The target was L-rhamnose mutarotase from a Chloroflexota bacterium, and the starting design was a nanobody of 119 residues. All structures and binding changes described here were computed, with nothing measured in the lab.

Target sequence: MAMHSAGPYMLKEWNTSMQRIAFALPIKPDRVDEYRRTHAAVWEELQEENTRAGIRNFSVFLFGHHAIGYLECDDWDRAGAYLDASDVQARWQALHEDILDVDTASGLVPLEMLEPVFYQE

Starting design: QVQLVESGGGLVQPGGSLRLSCAASGFDLDKKYVYWVRQAPGKGPEWLSHMGNFGDNAKYTDSVKGRFTISRDNAKNTLYLQMNSLKPDDTAVYYCVASGFYSPGRYYWGQGTQVTVSS

The two are predicted to dock like this:
Amino acid sequence: MAMHSAGPYMLKEWNTSMQRIAFALPIKPDRVDEYRRTHAAVWEELQEENTRAGIRNFSVFLFGHHAIGYLECDDWDRAGAYLDASDVQARWQALHEDILDVDTASGLVPLEMLEPVFYQE
Amino acid sequence: QVQLVESGGGLVQPGGSLRLSCAASGFDLDKKYVYWVRQAPGKGPEWLSHMGNFGDNAKYTDSVKGRFTISRDNAKNTLYLQMNSLKPDDTAVYYCVASGFYSPGRYYWGQGTQVTVSS
Repeated sequence: MAMHSAGPYMLKEWNTSMQRIAFALPIKPDRVDEYRRTHAAVWEELQEENTRAGIRNFSVFLFGHHAIGYLECDDWDRAGAYLDASDVQARWQALHEDILDVDTASGLVPLEMLEPVFYQE
Repeated sequence: QVQLVESGGGLVQPGGSLRLSCAASGFDLDKKYVYWVRQAPGKGPEWLSHMGNFGDNAKYTDSVKGRFTISRDNAKNTLYLQMNSLKPDDTAVYYCVASGFYSPGRYYWGQGTQVTVSS
């Protein structure tokens, strides 16, 4: 492929950074209804924080006792760092402390990044 | 930049107690998942205890439950592990570990502090 020999030598402009991010969160099997309830009324303040982090087109789906999130952003490392420093996010996560299914022995935070395998525009 | 520094390790007799400290800088402890992890000679890491970034609920593995207590002091940005009823099998290097909720796979580790339980 002759990428750099084709018209756009303006690599700064050619380097589109839009990322599509999907993740899974395990929910305690007996707390799925509570998770649904909190997400029926997501705080406006939280939605504003997600926007400030550069997040767009954010959807959350339930599959069994997992929440599946999908979002778009230009720089997920920056967006994630912004949210990890946010007091609003911390309060939202505290609300879910006993809802999410965290396993100490695995050494994992509950958020699992999903591997993309296909995209069509 | 995130930095974690453990202290309080040492030599102790079986049945004794130690209190480990982990001083954090570059982030707020109450916004991170925080862990105590140990590694004995020739063995893989064992994740002992954690607190989430949501509150003060502590979780433990069965091997230390009832003997070890994780806690934190947000004013000092410091995580603690109180270890009671120590056994020779508790001999290991103990690490303080932190991770952000939205940064899975990025774990910050301290340098470790040696705990030796021997008569």

Residues are numbered sequentially along each chain, not by an antibody scheme. The nanobody's CDR3 lay between the target's helices and a loop, with Phe101 and Tyr102 against hydrophobic side chains and Ser103 hydrogen bonded to target Asp84. In CDR1, Lys31 formed a salt bridge with target Asp87, while CDR2 reached target Gln93, Ala94 and Glu97. Framework Trp47 rested against target Gly107.

Each new design was built on the current lead, initially this one, and its substitutions were carried forward only if it took the lead.

K31L/S99R against the current lead gave a large predicted advantage to the lead. Lys31 had paired with target Asp87, and CDR3's Ser99 had only grazed target Val109. The variant could not be placed reliably, so its contacts are unknown. A long, charged arginine may have crowded the base of CDR3, but this design could not separate the two effects.

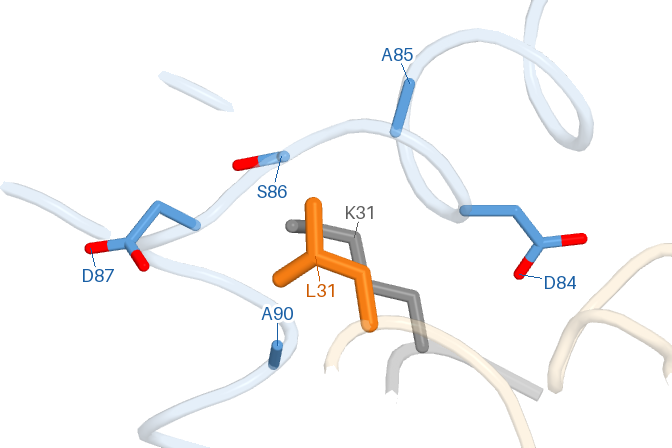
K31L near target Asp84, Ala85 and Asp87, with the old side chain gray, the new one orange and target residues blue. Throughout, dashed lines are the polar contacts of just the one model drawn; the discussion ignores those that don't recur across predictions.

The F101E/P104V variant showed far poorer predicted binding and no dependable pose. In CDR3, Phe101 had nestled against target Leu25, Leu100 and Leu111, and Pro104 against target Leu111 and Met113. Burying a carboxylate among leucines is usually costly, and replacing proline may also have loosened the loop.

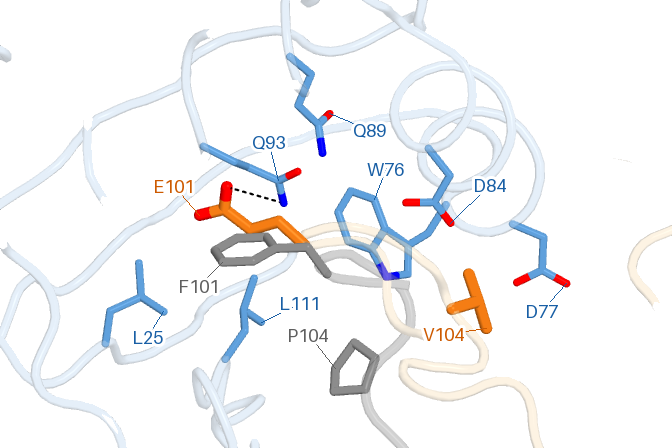
F101E/P104V with target Leu25, Trp76, Gln93 and Leu111.

Given Y33S/Y102F, the model expected greatly diminished binding. CDR1's Tyr33 had covered target Val109 and Pro110, while Tyr102 had lain against target Trp76, Leu83 and Leu111 and hydrogen bonded to Gln89. Phenylalanine keeps a ring, but serine could hardly cover the same surface as tyrosine. With no trustworthy pose, the cause remained uncertain.

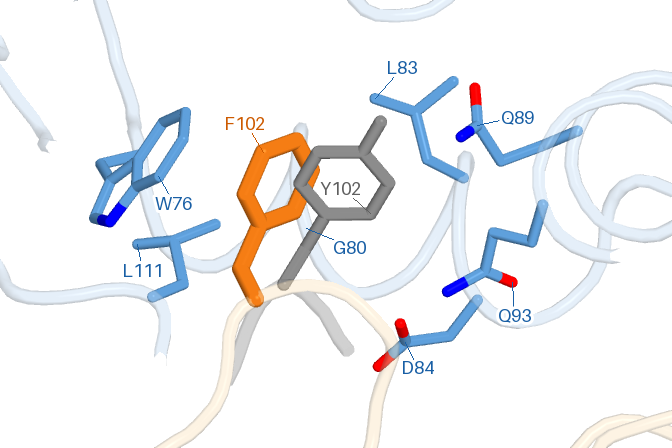
Y102F with target Trp76, Leu83, Gln89 and Leu111.

Between G55L/F101Y and the current lead, the predicted advantage went to the lead. CDR2's Gly55 had been just within reach of target Glu97, and the variant's position was unresolved. Leucine offers that acid no polar partner, and tyrosine would bring a hydroxyl into the largely nonpolar surroundings of Phe101. Either could have hurt.

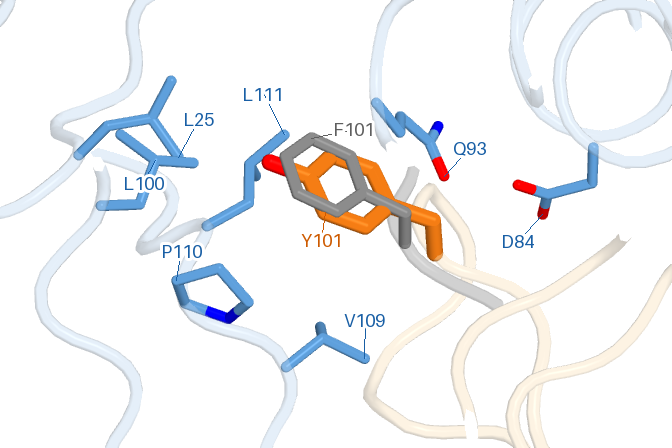
F101Y with target Leu25, Gln93, Leu100 and Leu111.

The Y35N/G55S variant showed essentially unchanged predicted binding, and the lead stayed. Ser55 gained a hydrogen bond to target Glu97, and in CDR1, Asn35 touched target Leu108 where tyrosine had touched Gly107. However, the binder's Lys31, Trp47 and His50 lost packing against target Ala85, Gly107 and Thr104, respectively. Gains and losses may have cancelled.

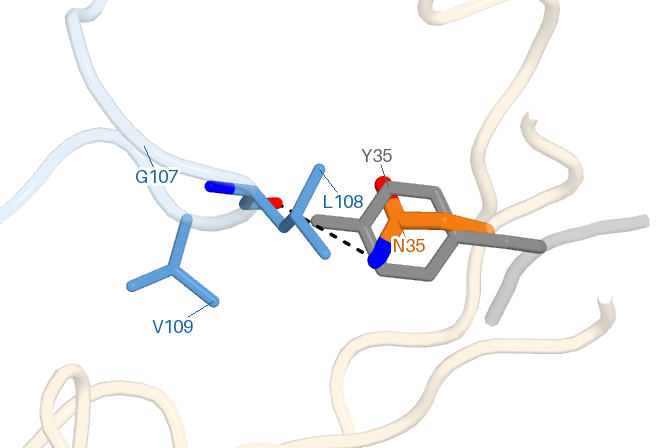
Y35N beside target Gly107, Leu108 and Val109.

With G100R/S103A, binding was expected to be much weaker, and no reliable complex emerged. CDR3's Gly100 had sat lightly against target Asp84 and Val109, perhaps with little room for a side chain. Alanine also lacks the hydroxyl that Ser103 could offer to that aspartate.

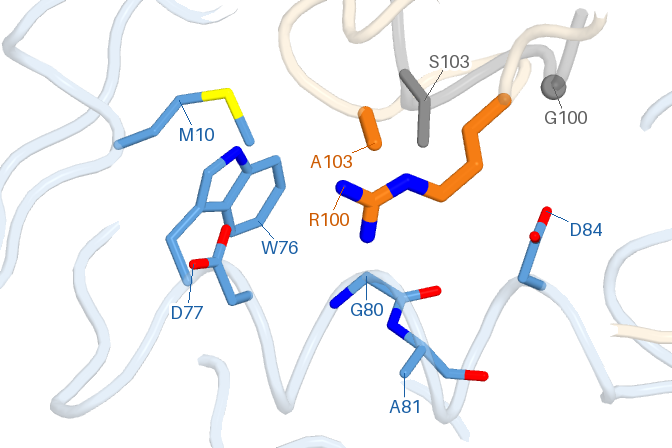
G100R/S103A with target Trp76, Gly80, Ala81 and Asp84.

Setting G55D/P104E against the current lead, the prediction strongly favored the lead. The variant's pose was uncertain, but both new acids seemed poorly suited to their sites. Asp55 would approach the like charge of target Glu97, and Glu104 would replace a nonpolar ring beside target Leu111 and Met113.

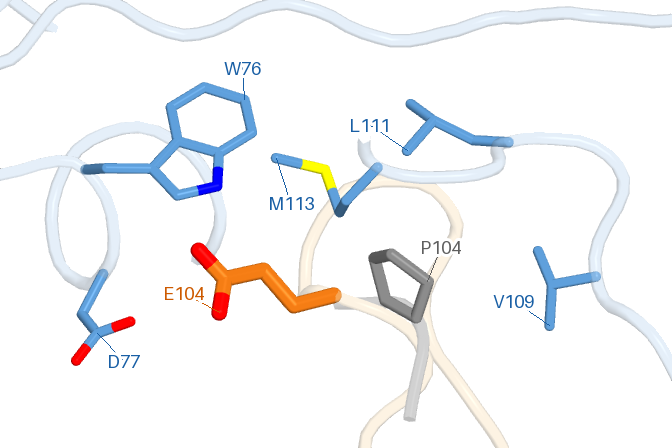
P104E with target Trp76, Leu111 and Met113.

The F101H/P104Y variant was predicted to bind far more poorly and could not be docked convincingly. Histidine is smaller and more polar than Phe101, so it probably suited the target's leucines less well. Tyrosine would add bulk and remove the backbone constraint that Pro104 supplied beside target Met113.

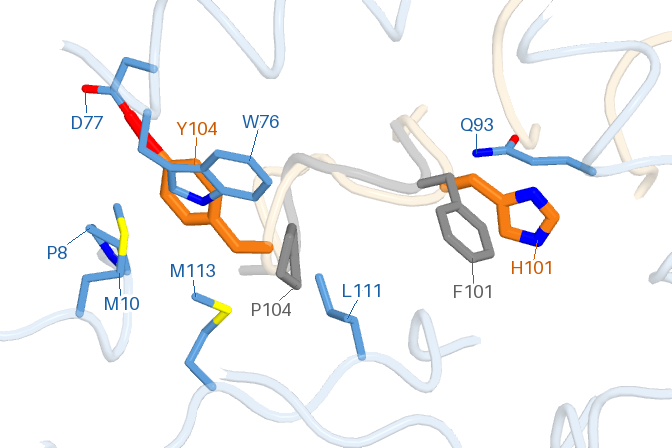
F101H/P104Y with target Trp76, Gln93, Leu111 and Met113.

Given G100S/G105D, the model expected sharply reduced binding, without settling on a pose. Gly100 had only brushed the target and Gly105 had no consistent contact, so lost contacts do not explain the result. Glycine permits backbone angles that other residues resist, and CDR3 may have needed that freedom.

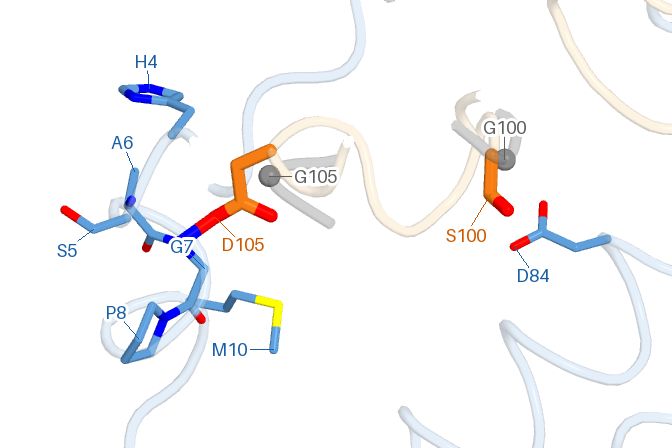
G100S/G105D with target Pro8, Met10 and Asp84.

Y35R/N53P against the current lead gave the predicted advantage to the variant, which became the new lead. Arg35 kept tyrosine's contact with target Gly107 and added a hydrogen bond to its backbone. In CDR2, Pro53 gave up asparagine's hydrogen bond to target Gln93 and rested on Ala90, a small nonpolar partner suited to its ring.

Nearby, the binder's Gly52 gained a backbone hydrogen bond to target Glu97. Lys31 moved toward target Ser86 and Ala90, losing its salt bridge, and Tyr33 left target Pro110. Proline may have steadied CDR2, although neither substitution could be credited alone.

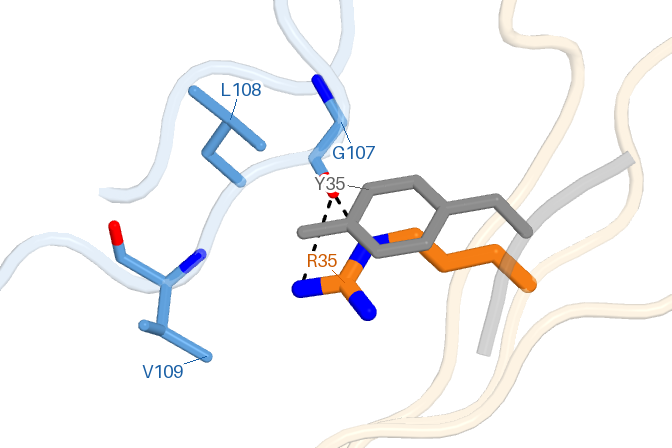
Y35R beside target Gly107, Leu108 and Val109.

The N57I/S103Y variant showed far poorer predicted binding than this new lead, with no credible pose. CDR2's Asn57 had touched target Glu97 and hydrogen bonded to Asp98, and isoleucine has no polar group for such acids. Ser103 had held target Asp84 through backbone and side-chain hydrogen bonds, a close arrangement that tyrosine was probably too large to preserve.

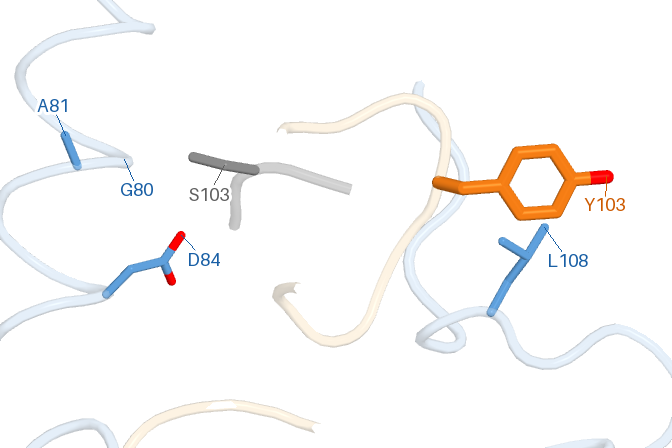
S103Y, laid onto the earlier design's pose, with target Gly80, Ala81 and Asp84.

For R106Y/Y107F, the model expected greatly diminished binding and found no reliable placement. In CDR3, Arg106 had skimmed target Asp77 and Ala81, and Tyr107 had leaned on target Leu108. These modest contacts do not account for so large a drop. Tyr107's hydroxyl may have mattered, since this residue had hydrogen bonded to the target's backbone in the starting design.

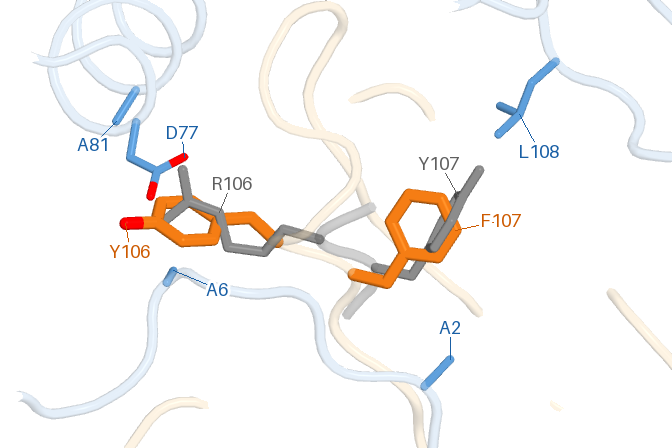
R106Y/Y107F with target Asp77, Ala81 and Leu108.

Comparing K31L/G55S with the current lead, the prediction favored the variant by a wide margin, and it took the lead. Lys31, already without its salt bridge, had touched target Ser86, Asp87 and Ala90. Leu31 lay against target Ala85, Asp87 and Ala90, where the alanines plausibly suited a nonpolar side chain. Ser55 hydrogen bonded to target Glu97, where glycine had made no lasting contact.

The binder's Asn57 also bonded to target Glu97 as Gly52 let go, and Lys32 gained a hydrogen bond to the backbone of target Asp84. Both substitutions had appeared earlier without a gain, so their value probably depended on their partners or background. In hindsight, Arg99 was the likelier problem in K31L/S99R.

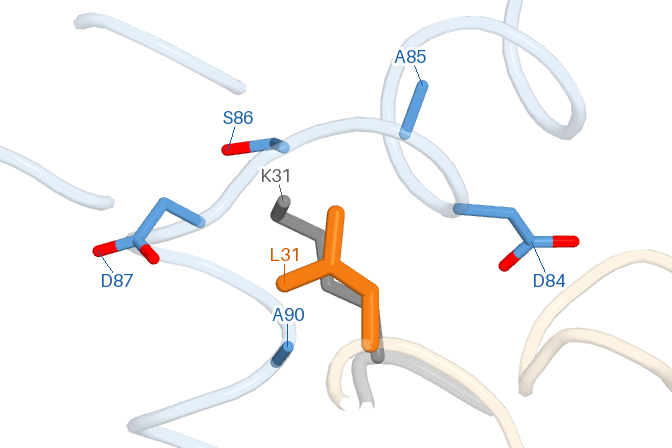
K31L with target Ala85, Ser86, Asp87 and Ala90.

The F54Y/R106V variant showed about the same predicted binding and was not carried forward. In CDR2, Tyr54 retained phenylalanine's contacts with target Asp87, Ala90 and Arg91 and added a hydrogen bond to Asp87. Val106 lost the salt bridge that arginine had formed with target Asp77 in this lead. The changes may have offset each other, or both may have mattered little.

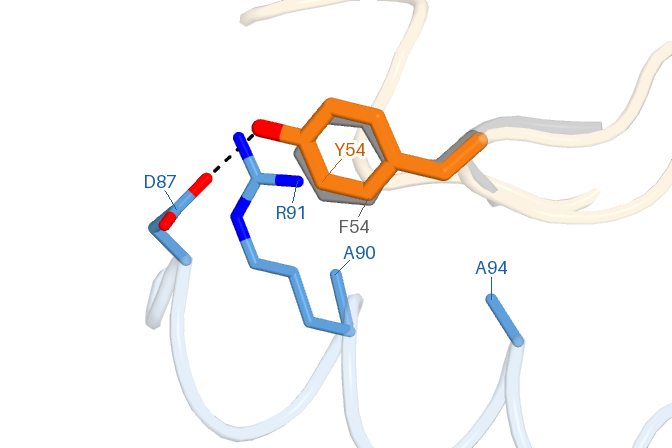
F54Y with target Asp87, Ala90, Arg91 and Ala94.

Given G100H/S103G, predicted binding was greatly diminished. His100 made new contacts with target Leu83, Asp84, Gln89, Ala90 and Gln93, but Gly103 lost serine's hydrogen bonds to target Asp84. The whole binder shifted, pulling Tyr33 off target Val109 and breaking the bonds from Ser55 and Asn57 to target Glu97. The added contacts apparently could not make up for those lost.

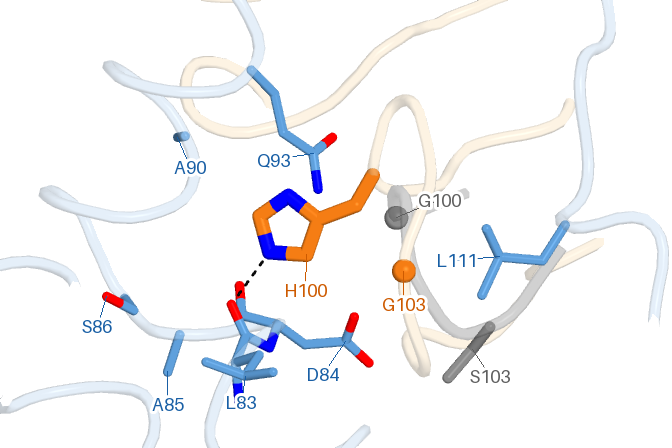
G100H/S103G with target Leu83, Asp84, Gln93 and Leu111.

L31F/G100K against the current lead left the lead far ahead in predicted binding. Phe31 kept leucine's partners and added target Ser86, while Lys100 pressed against target Asp84 and hydrogen bonded to Gln89. Again the pose moved: Tyr33 traded target Val109 for Glu97, Ser55 lost its hydrogen bond, and Phe101 left target Leu25. A side chain at binder position 100, common to both shifted designs, may have displaced CDR3.

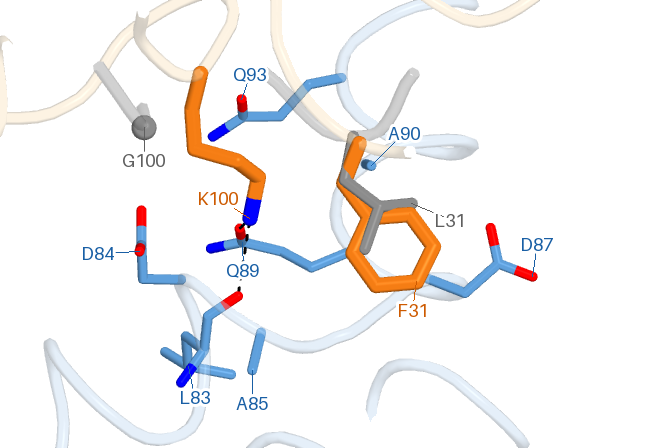
L31F/G100K with target Asp84, Ala85, Asp87 and Gln89.

The R35Y/Y102W variant showed better predicted binding and became the current lead. The restored Tyr35 kept arginine's hydrogen bond to the backbone of target Gly107 and also lay against Gly107 and Leu108. Trp102 had the same partners as tyrosine in the preceding lead, namely target Phe23, Trp76, Gly80, Leu83, Gln89 and Leu111, and kept the backbone bond to Asp84.

The larger ring may have filled this pocket more completely, though its effect was not isolated. Elsewhere, the binder's Tyr107 regained a hydrogen bond to the backbone of target Val109, and Arg106 lost its salt bridge.

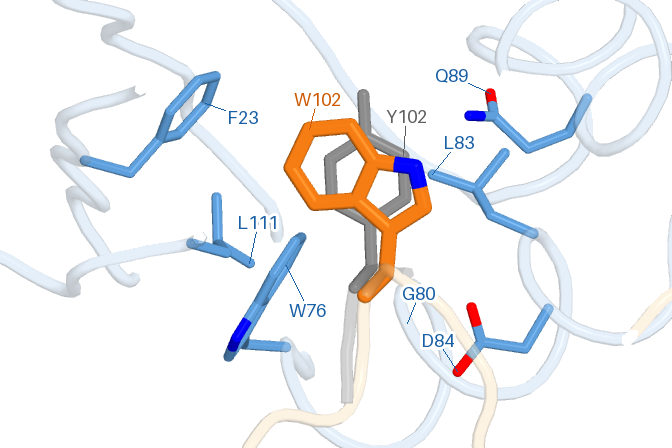
Y102W with target Phe23, Trp76, Leu83 and Leu111.

With Y33D/G100P, the model expected diminished binding, so the lead was retained. Asp33 hydrogen bonded to target Gln93 but abandoned tyrosine's contact with Val109, and Pro100 pressed against target Asp84. The binder's Trp47 and Phe101 lost their contacts with target Leu108 and Leu111, respectively. A new polar bond was probably a poor trade for that hydrophobic packing.

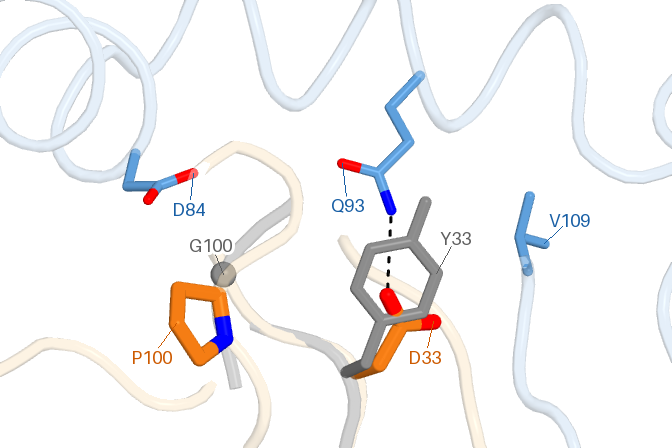
Y33D/G100P with target Asp84, Gln93 and Val109.

The best design overall therefore carried K31L/N53P/G55S/Y102W, with position 35 back to tyrosine. Its interface was modelled with confidence, and its predicted binding was far better than that of the starting design.

Final design: QVQLVESGGGLVQPGGSLRLSCAASGFDLDLKYVYWVRQAPGKGPEWLSHMGPFSDNAKYTDSVKGRFTISRDNAKNTLYLQMNSLKPDDTAVYYCVASGFWSPGRYYWGQGTQVTVSS

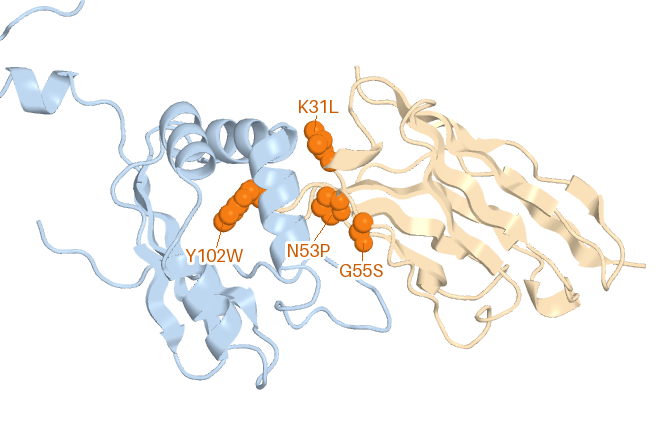
The whole final complex, with the target pale blue, the binder pale orange and side chains that differ from the start shown as orange spheres.

Because substitutions came in pairs, the preferences at single positions remain inferences. The predictions favored an interface centered on CDR3, with Phe101 against target Leu25, Leu100 and Leu111, and a large aromatic, Trp102, against target Phe23, Trp76 and Leu83. Beside these, they favored a small hydroxyl-bearing Ser103 for target Asp84 and a compact Pro104 for target Leu111 and Met113.

Around that core, the predictions favored nonpolar Leu31 and Pro53 near target Ala90, an aromatic at binder position 54, and neutral hydrogen bond donors, Ser55 and Asn57, facing target Glu97. The binder's Tyr33, Tyr35, Trp47 and Tyr107 covered the target loop from Ser106 to Val109, with Tyr35 and Tyr107 also bonding to its backbone. Salt bridges to target Asp77 and Asp87 appeared dispensable.

The predictions argued against replacing the binder's Gly100, Phe101, Ser103 or Pro104, shrinking Tyr33, or placing acids against the target's leucines or Glu97. Above all, they favored additions that preserved the hydrophobic seating of CDR3 and its hold on target Asp84.